Designing a minibinder against a DUF465 domain-containing protein

The target is a DUF465 domain-containing protein from Rhodobacterales.

Target sequence: MWRTLPMAEMMHEIADDFPEFADKLTTMREADTGFAEKLAEYDLLNKKVIEAETREKPTHHFREEALKKKRALLKDEIYTVLSA

Starting binder sequence: SRRVRFELTEEDRRIVLRLARRYFEREGPRAPAANRRLVARIERSPDRGLEADQTVLFAFIDIIADGYEELPEEEGERFAEKINAWFAALRAAR

This is the structural model for those sequences.
Amino acid sequence: MWRTLPMAEMMHEIADDFPEFADKLTTMREADTGFAEKLAEYDLLNKKVIEAETREKPTHHFREEALKKKRALLKDEIYTVLSA
Amino acid sequence: SRRVRFELTEEDRRIVLRLARRYFEREGPRAPAANRRLVARIERSPDRGLEADQTVLFAFIDIIADGYEELPEEEGERFAEKINAWFAALRAAR
């Protein structure tokens, strides 16, 4: 079955999740390799969440909710670094 | 970093280890190293206390989610409740 990726997934930028830190995100991503890796991990996880949200089955609900929890904790970590 | 303590009953410990074996059979080299470290910690520890941070919770989620559909409803619900409680505790401790 053919399926187009959701436009929100294609348009979602990590800066949209940290709007007050857009400039710092750009600067730190280029200057700090460890931070850049963390942002890449967040981007990959966000894509997995979107994929899970498009699934139908109840067992996917557990996986979807679990992935969202992982995303929330990673977002908190990134926010802490940005707001330091 | 943030750390909280959780307990696994002996029954839950056995379930997690069973699910982990199957998880590693399916994932092979793709499984994150942290997930192998979690299993090794569970196997080594004689007590039920598990010191957990975000990395440990992520590993626990990966293992449980892989086998969630194969669990009896009561076991699945119990692990989902543990994951929710660990998640809330980690966020409160930040």
């Amino acid at each position: 079955m053919w399926r187009t990726l959701p436009m929100a997934e294609m348009m979602h930028e990590i800066a949209d999740d940290f709007p007050e830190f857009a400039d710092k995100l750009t600067t730190m991503r280029e200057a700090d390799t460890g931070f850049a890796e963390k942002l890449a991990e967040y981007d990959l996880l966000n894509k997995k969440v979107i994929e899970a949200e498009t699934r139908e089955k109840p067992t996917h609900h557990f996986r979807e909710e679990a992935l969202k929890k992982k995303r929330a904790l990673l977002k908190d970590e990134i926010y802490t670094v940005l707001s330091a | 970093s943030r750390r909280v303590r959780f307990e696994l009953t002996e029954e839950d410990r056995r379930i997690v280890l069973r699910l982990a074996r199957r998880y590693f059979e399916r994932e092979g080299p793709r499984a994150p190293a942290a997930n192998r470290r979690l299993v090794a910690r569970i196997e080594r520890s004689p007590d039920r206390g598990l010191e957990a941070d975000q990395t440990v919770l992520f590993a626990f989620i990966d293992i449980i989610a892989d086998g969630y559909e194969e669990l009896p409803e009561e076991e699945g619900e119990r692990f989902a409740e543990k994951i929710n409680a660990w998640f809330a505790a980690l966020r409160a401790a930040r």

Every structure and every change in binding described here comes from computation, not measurement.

The first variant carries L50I/E51L/I64G, and its predicted affinity is lower than the starting design's. Binder I64 rests against target F62, which glycine hardly reaches, while positions 50 and 51 make no lasting contact before or after. Binder F79 replaces A65 against that ring, and binder D66 gains a salt bridge to target R63. Glycine may cost both nonpolar contact and stability in the binder's third helix.

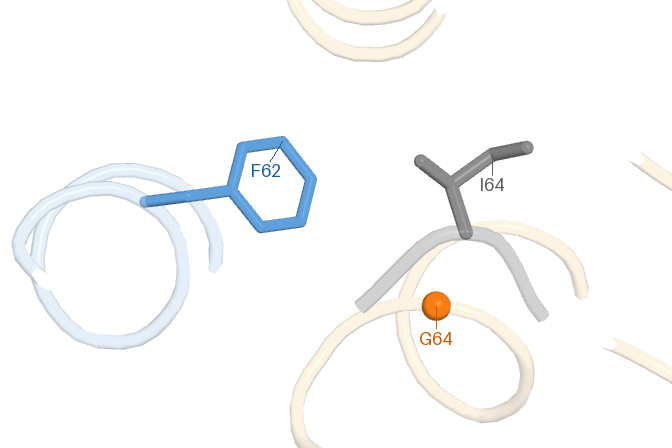
I64G beside target F62, with the old side chain in gray, the new residue in orange and the target in blue. The close-ups each come from a single predicted structure, whose polar contacts are dashed; the description keeps to bonds found in a majority of the models.

With R2W/I61D/R94K, the modelled interface deteriorates sharply. No reliable bound arrangement emerges, so only the old contacts offer clues. Binder I61 lies against target A66 and K70, where burying an aspartate could be costly, although the mutations near the chain ends may contribute.

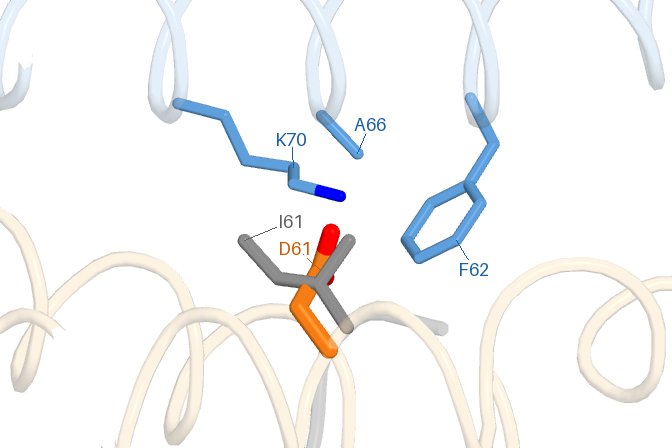
I61D overlaid on the earlier pose, with target F62, A66 and K70.

Q54Y/F87L/R91V/R94Q gives a much lower predicted affinity, and the binder's placement becomes uncertain. Binder Q54, F87 and R91 originally surround target L73, with Q54 hydrogen-bonded to target E77 and R91 paired with target D76. The mutations probably disturb both the leucine's cover and the polar links around it.

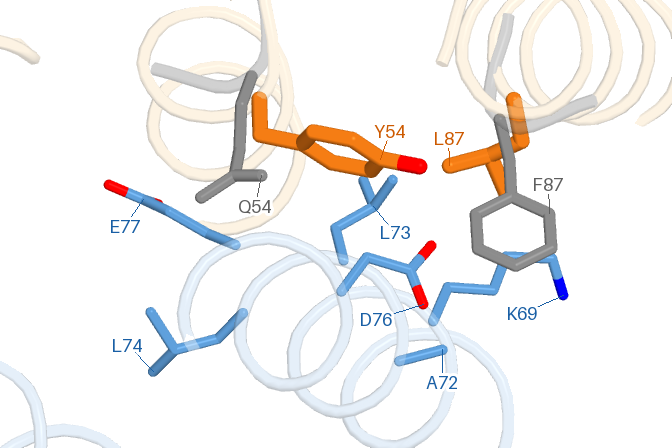
F87L and Q54Y on the earlier pose, near target K69, A72, L73 and E77.

For Q54I/A80Q/I83L, predicted affinity is lower. Binder positions 80 and 83 still meet target F62, and binder F58 newly reaches target L74. Isoleucine at 54 touches target L73 and E77 but cannot form glutamine's hydrogen bond to the carboxylate, a plausible source of the loss.

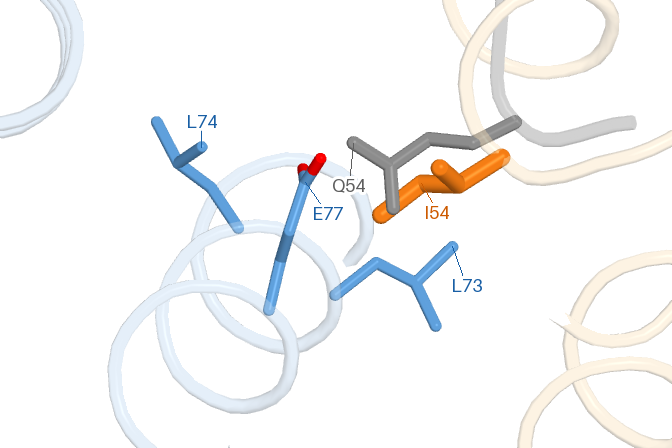
Q54I with target L73, L74 and E77.

The modelled interface deteriorates with F58W/D62I/F87H, and no dependable pose is found. Isoleucine cannot keep the salt bridge from binder D62 to target K70, and both phenylalanines beside target L73 are replaced. Any of these changes could be responsible.

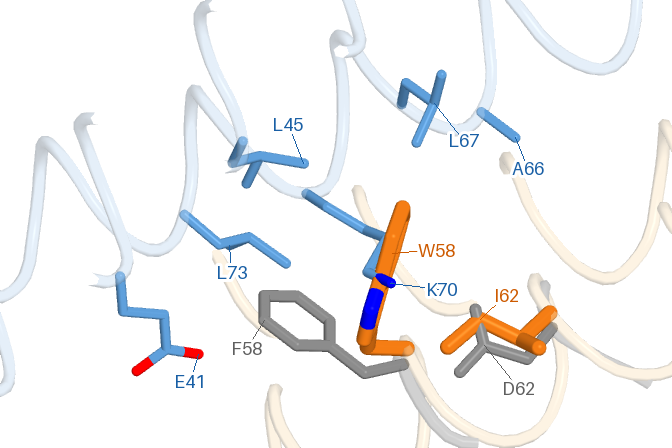
F58W and D62I on the earlier pose, near target E41, L67, K70 and L73.

With R48G/L57W/I61V/G76A, the modelled interface improves, and this variant becomes the running best. Binder L57 only grazes target L73, whereas tryptophan spreads across target K69, K70 and L73. Valine at 61 keeps target K70 but loses A66, and binder positions 48 and 76 have no stable contact. A broad ring suits a surface of leucine and lysine methylene groups, making W57 the likeliest contributor, though it is not tested alone.

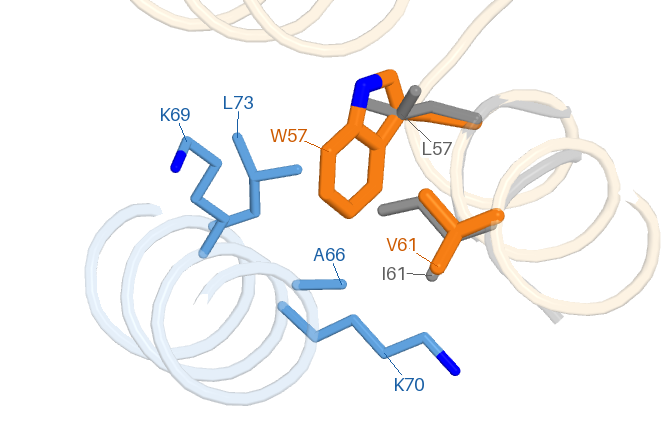
L57W and I61V with target A66, K69, K70 and L73.

Q54Y/F58Y/A59D/R94Q, made on this new background, leaves predicted affinity far lower and the pose unresolved. It replaces binder Q54, which hydrogen-bonds to target E77, and binder R94, now bonded to target T80 and the D76 backbone. Losing those bonds may matter, as may adding a hydroxyl to the ring beside target K70 and L73.

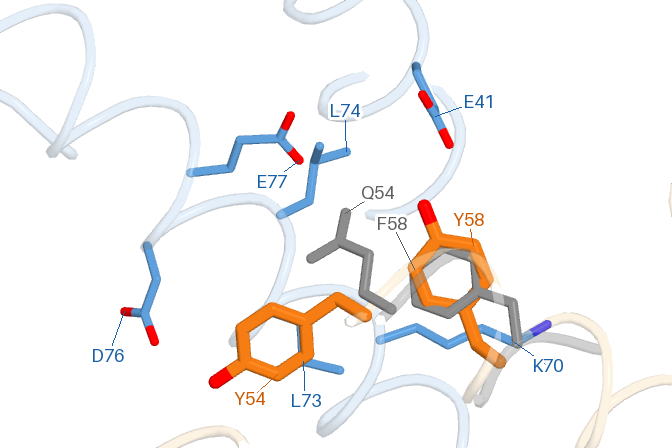
F58Y and Q54Y on the earlier pose, near target K70, L73, L74 and E77.

Predicted affinity is also much lower for Q54E/W57V/F87L/R91V, which cannot be placed with confidence. Binder positions 57, 87 and 91 all shrink, presumably uncovering target L73, while glutamate at 54 would face the like charge of target E77.

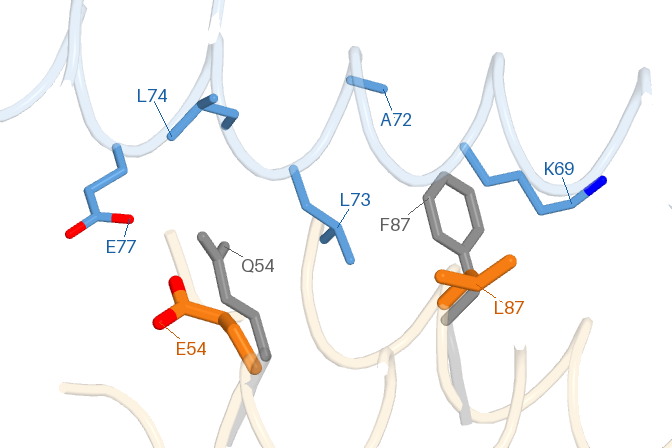
F87L and Q54E on the earlier pose, near target K69, A72, L73 and E77.

Under Q54F/F58E/E69T/F87Y, the modelled interface deteriorates severely, leaving no clear binding mode. Phenylalanine at 54 offers target E77 no hydrogen bond, and glutamate at 58 would put charge against target L73. Shortening binder E69 might also remove its contact with target H60.

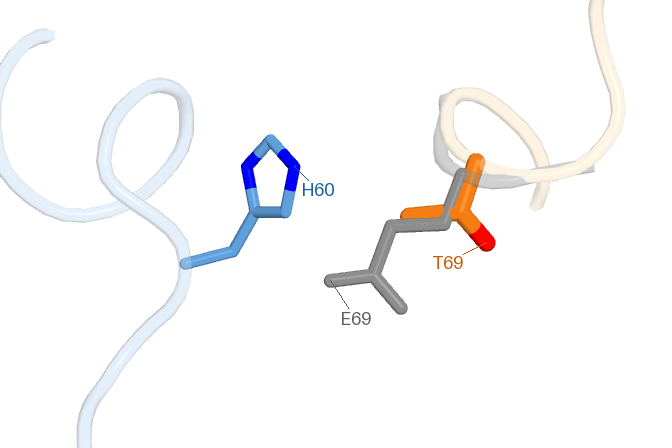
E69T on the earlier pose, beside target H60.

V61Y/E69T/R91I makes predicted affinity far lower, with the pose in doubt. Binder V61 sits against target K70, where tyrosine may be too bulky. Isoleucine at 91 also cannot sustain the salt bridge to target D76, so crowding is only one possible cause.

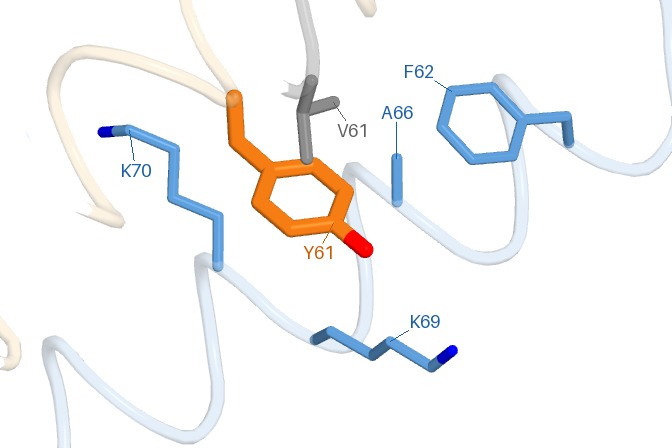
V61Y among target F62, A66, K69 and K70.

A93S alone gives a higher predicted affinity and joins the running best. Neither residue makes a persistent target contact, but the binder shifts. Its E27 forms a salt bridge with target K48, its P32 meets target E41, and its F58 reaches target L74. Meanwhile, binder A65, F87 and L90 release target F62, A72 and L73, respectively. The contacts do not explain how serine prompts this move.

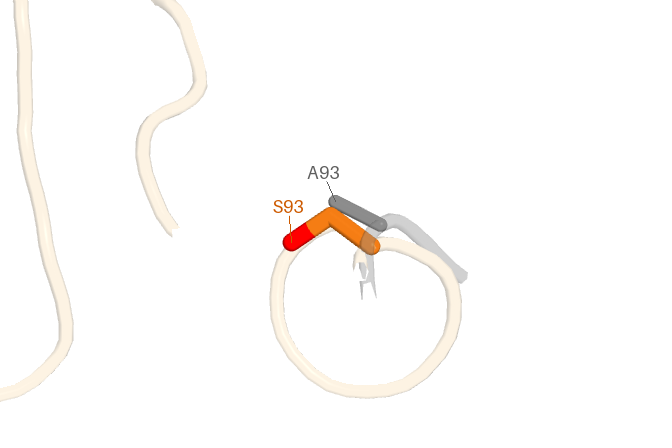
A93S with the old binder laid onto the new pose and no target residue near enough to draw.

With R30I/F58S/N84Q/F87D, the modelled interface deteriorates greatly and has no trustworthy geometry. In the running best, binder F58 spans target K70, L73, L74 and E77, while binder F87 covers target K69 and L73. Small polar residues probably cannot replace these rings. The hydrogen bond from binder N84 to target K69 may suffer too.

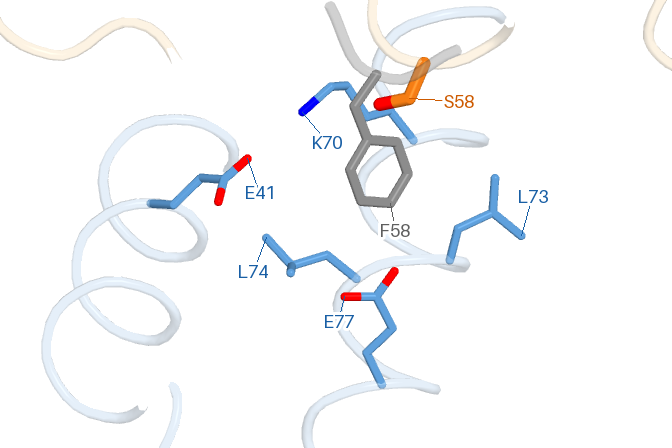
F58S with target E41, K70, L73, L74 and E77.

R30A by itself lowers predicted affinity. Binder R30, in a loop, leans on target L44, and alanine loses that contact. The binder shifts again, reversing the contact gains and losses that came with A93S. In this background, the arginine appears to help hold the newer pose.

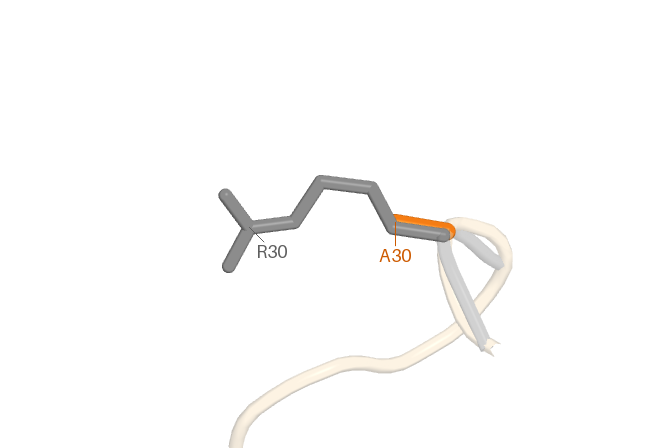
R30A with the old binder laid onto the new pose and no target residue within drawing range.

When the mutations are V16L/R30A/W86F, the modelled interface improves, and all three enter the running best. Alanine at 30 only brushes target L44, yet the pose holds, with binder V61 gaining target L67 and binder E69 gaining target H60. Positions 16 and 86 have no steady partner on the target. Since R30A alone is unfavorable, one or both companions evidently compensate, perhaps by adjusting the binder's internal packing.

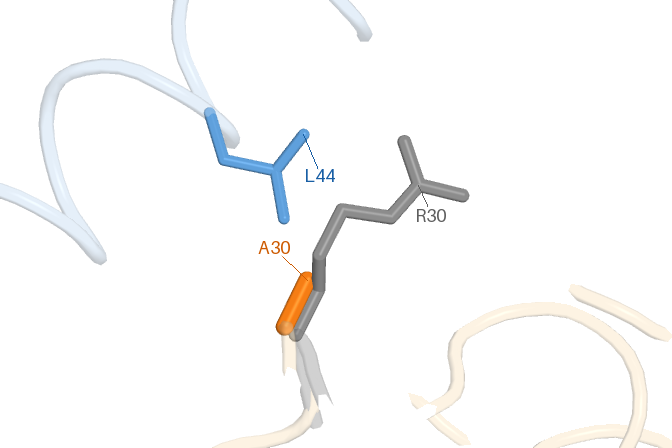
R30A beside target L44.

Predicted affinity is far lower with Q54H, and no convincing pose remains. This single mutation isolates binder Q54, which touches target L73 and hydrogen-bonds to target E77. Histidine can also donate a hydrogen bond, so the result suggests that the reach and geometry of glutamine's flexible side chain matter.

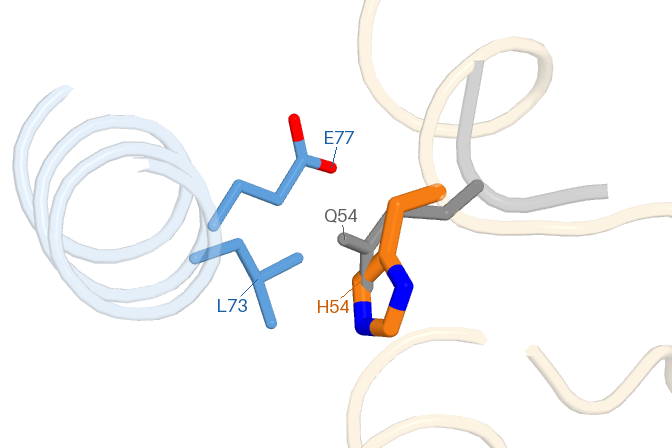
Q54H with target L73 and E77.

On introducing V61F/D62S/I83L, the modelled interface deteriorates steeply and the binder's position is unsettled. Binder V61 fits among target A66, L67 and K70, probably too snugly for phenylalanine. Serine at 62 removes a like charge near target E41 but also gives up the salt bridge to target K70. These effects cannot be separated from the change at 83, next to target F62.

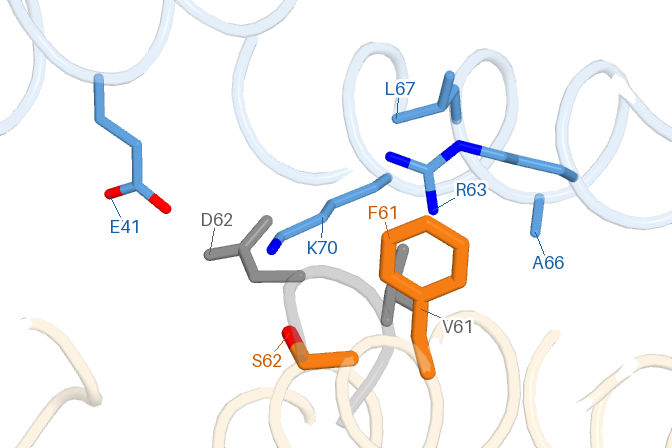
V61F and D62S with target E41, R63, A66, L67 and K70.

The best design overall carries V16L/R30A/R48G/L57W/I61V/G76A/W86F/A93S. Its predicted affinity is far higher than the starting design's, and its interface is modelled with confidence.

Final binder sequence: SRRVRFELTEEDRRILLRLARRYFEREGPAAPAANRRLVARIERSPDGGLEADQTVWFAFVDIIADGYEELPEEEAERFAEKINAFFAALRASR

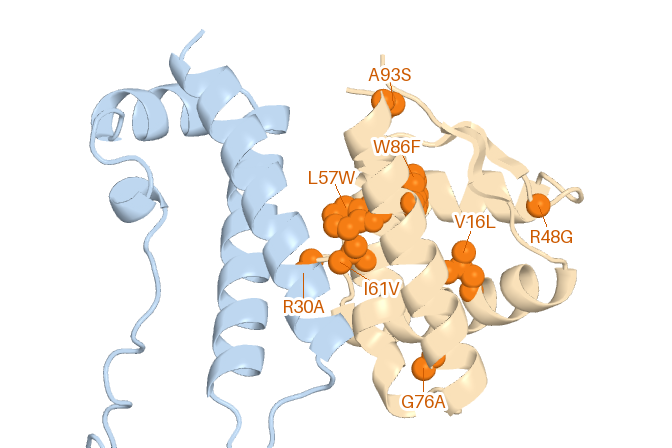
The final complex, with the target in pale blue, the binder in pale orange and side chains that differ from the start as orange spheres.

Against this target, the predictions favor aromatic side chains over the helical patch of K69, K70, L73 and L74, supplied by binder W57, F58 and F87. Beside them they favor glutamine at binder position 54, hydrogen-bonded to target E77, and a compact aliphatic residue at 61. Target F62 is covered by binder Y68, A80, I83 and N84. Acidic binder residues E27, D62 and E69 pair with target K48, K70 and R55, respectively, though none of these pairs is tested alone.

The predictions disfavor replacing binder Q54. Less certainly, because the mutations come in groups, they disfavor charge or a large ring at 61, glycine at 64, and small or charged residues in place of the aromatic cluster. They also favor some changes away from the contact surface, namely serine at 93 and the V16L/W86F pair, without which removing binder R30 lowers predicted affinity.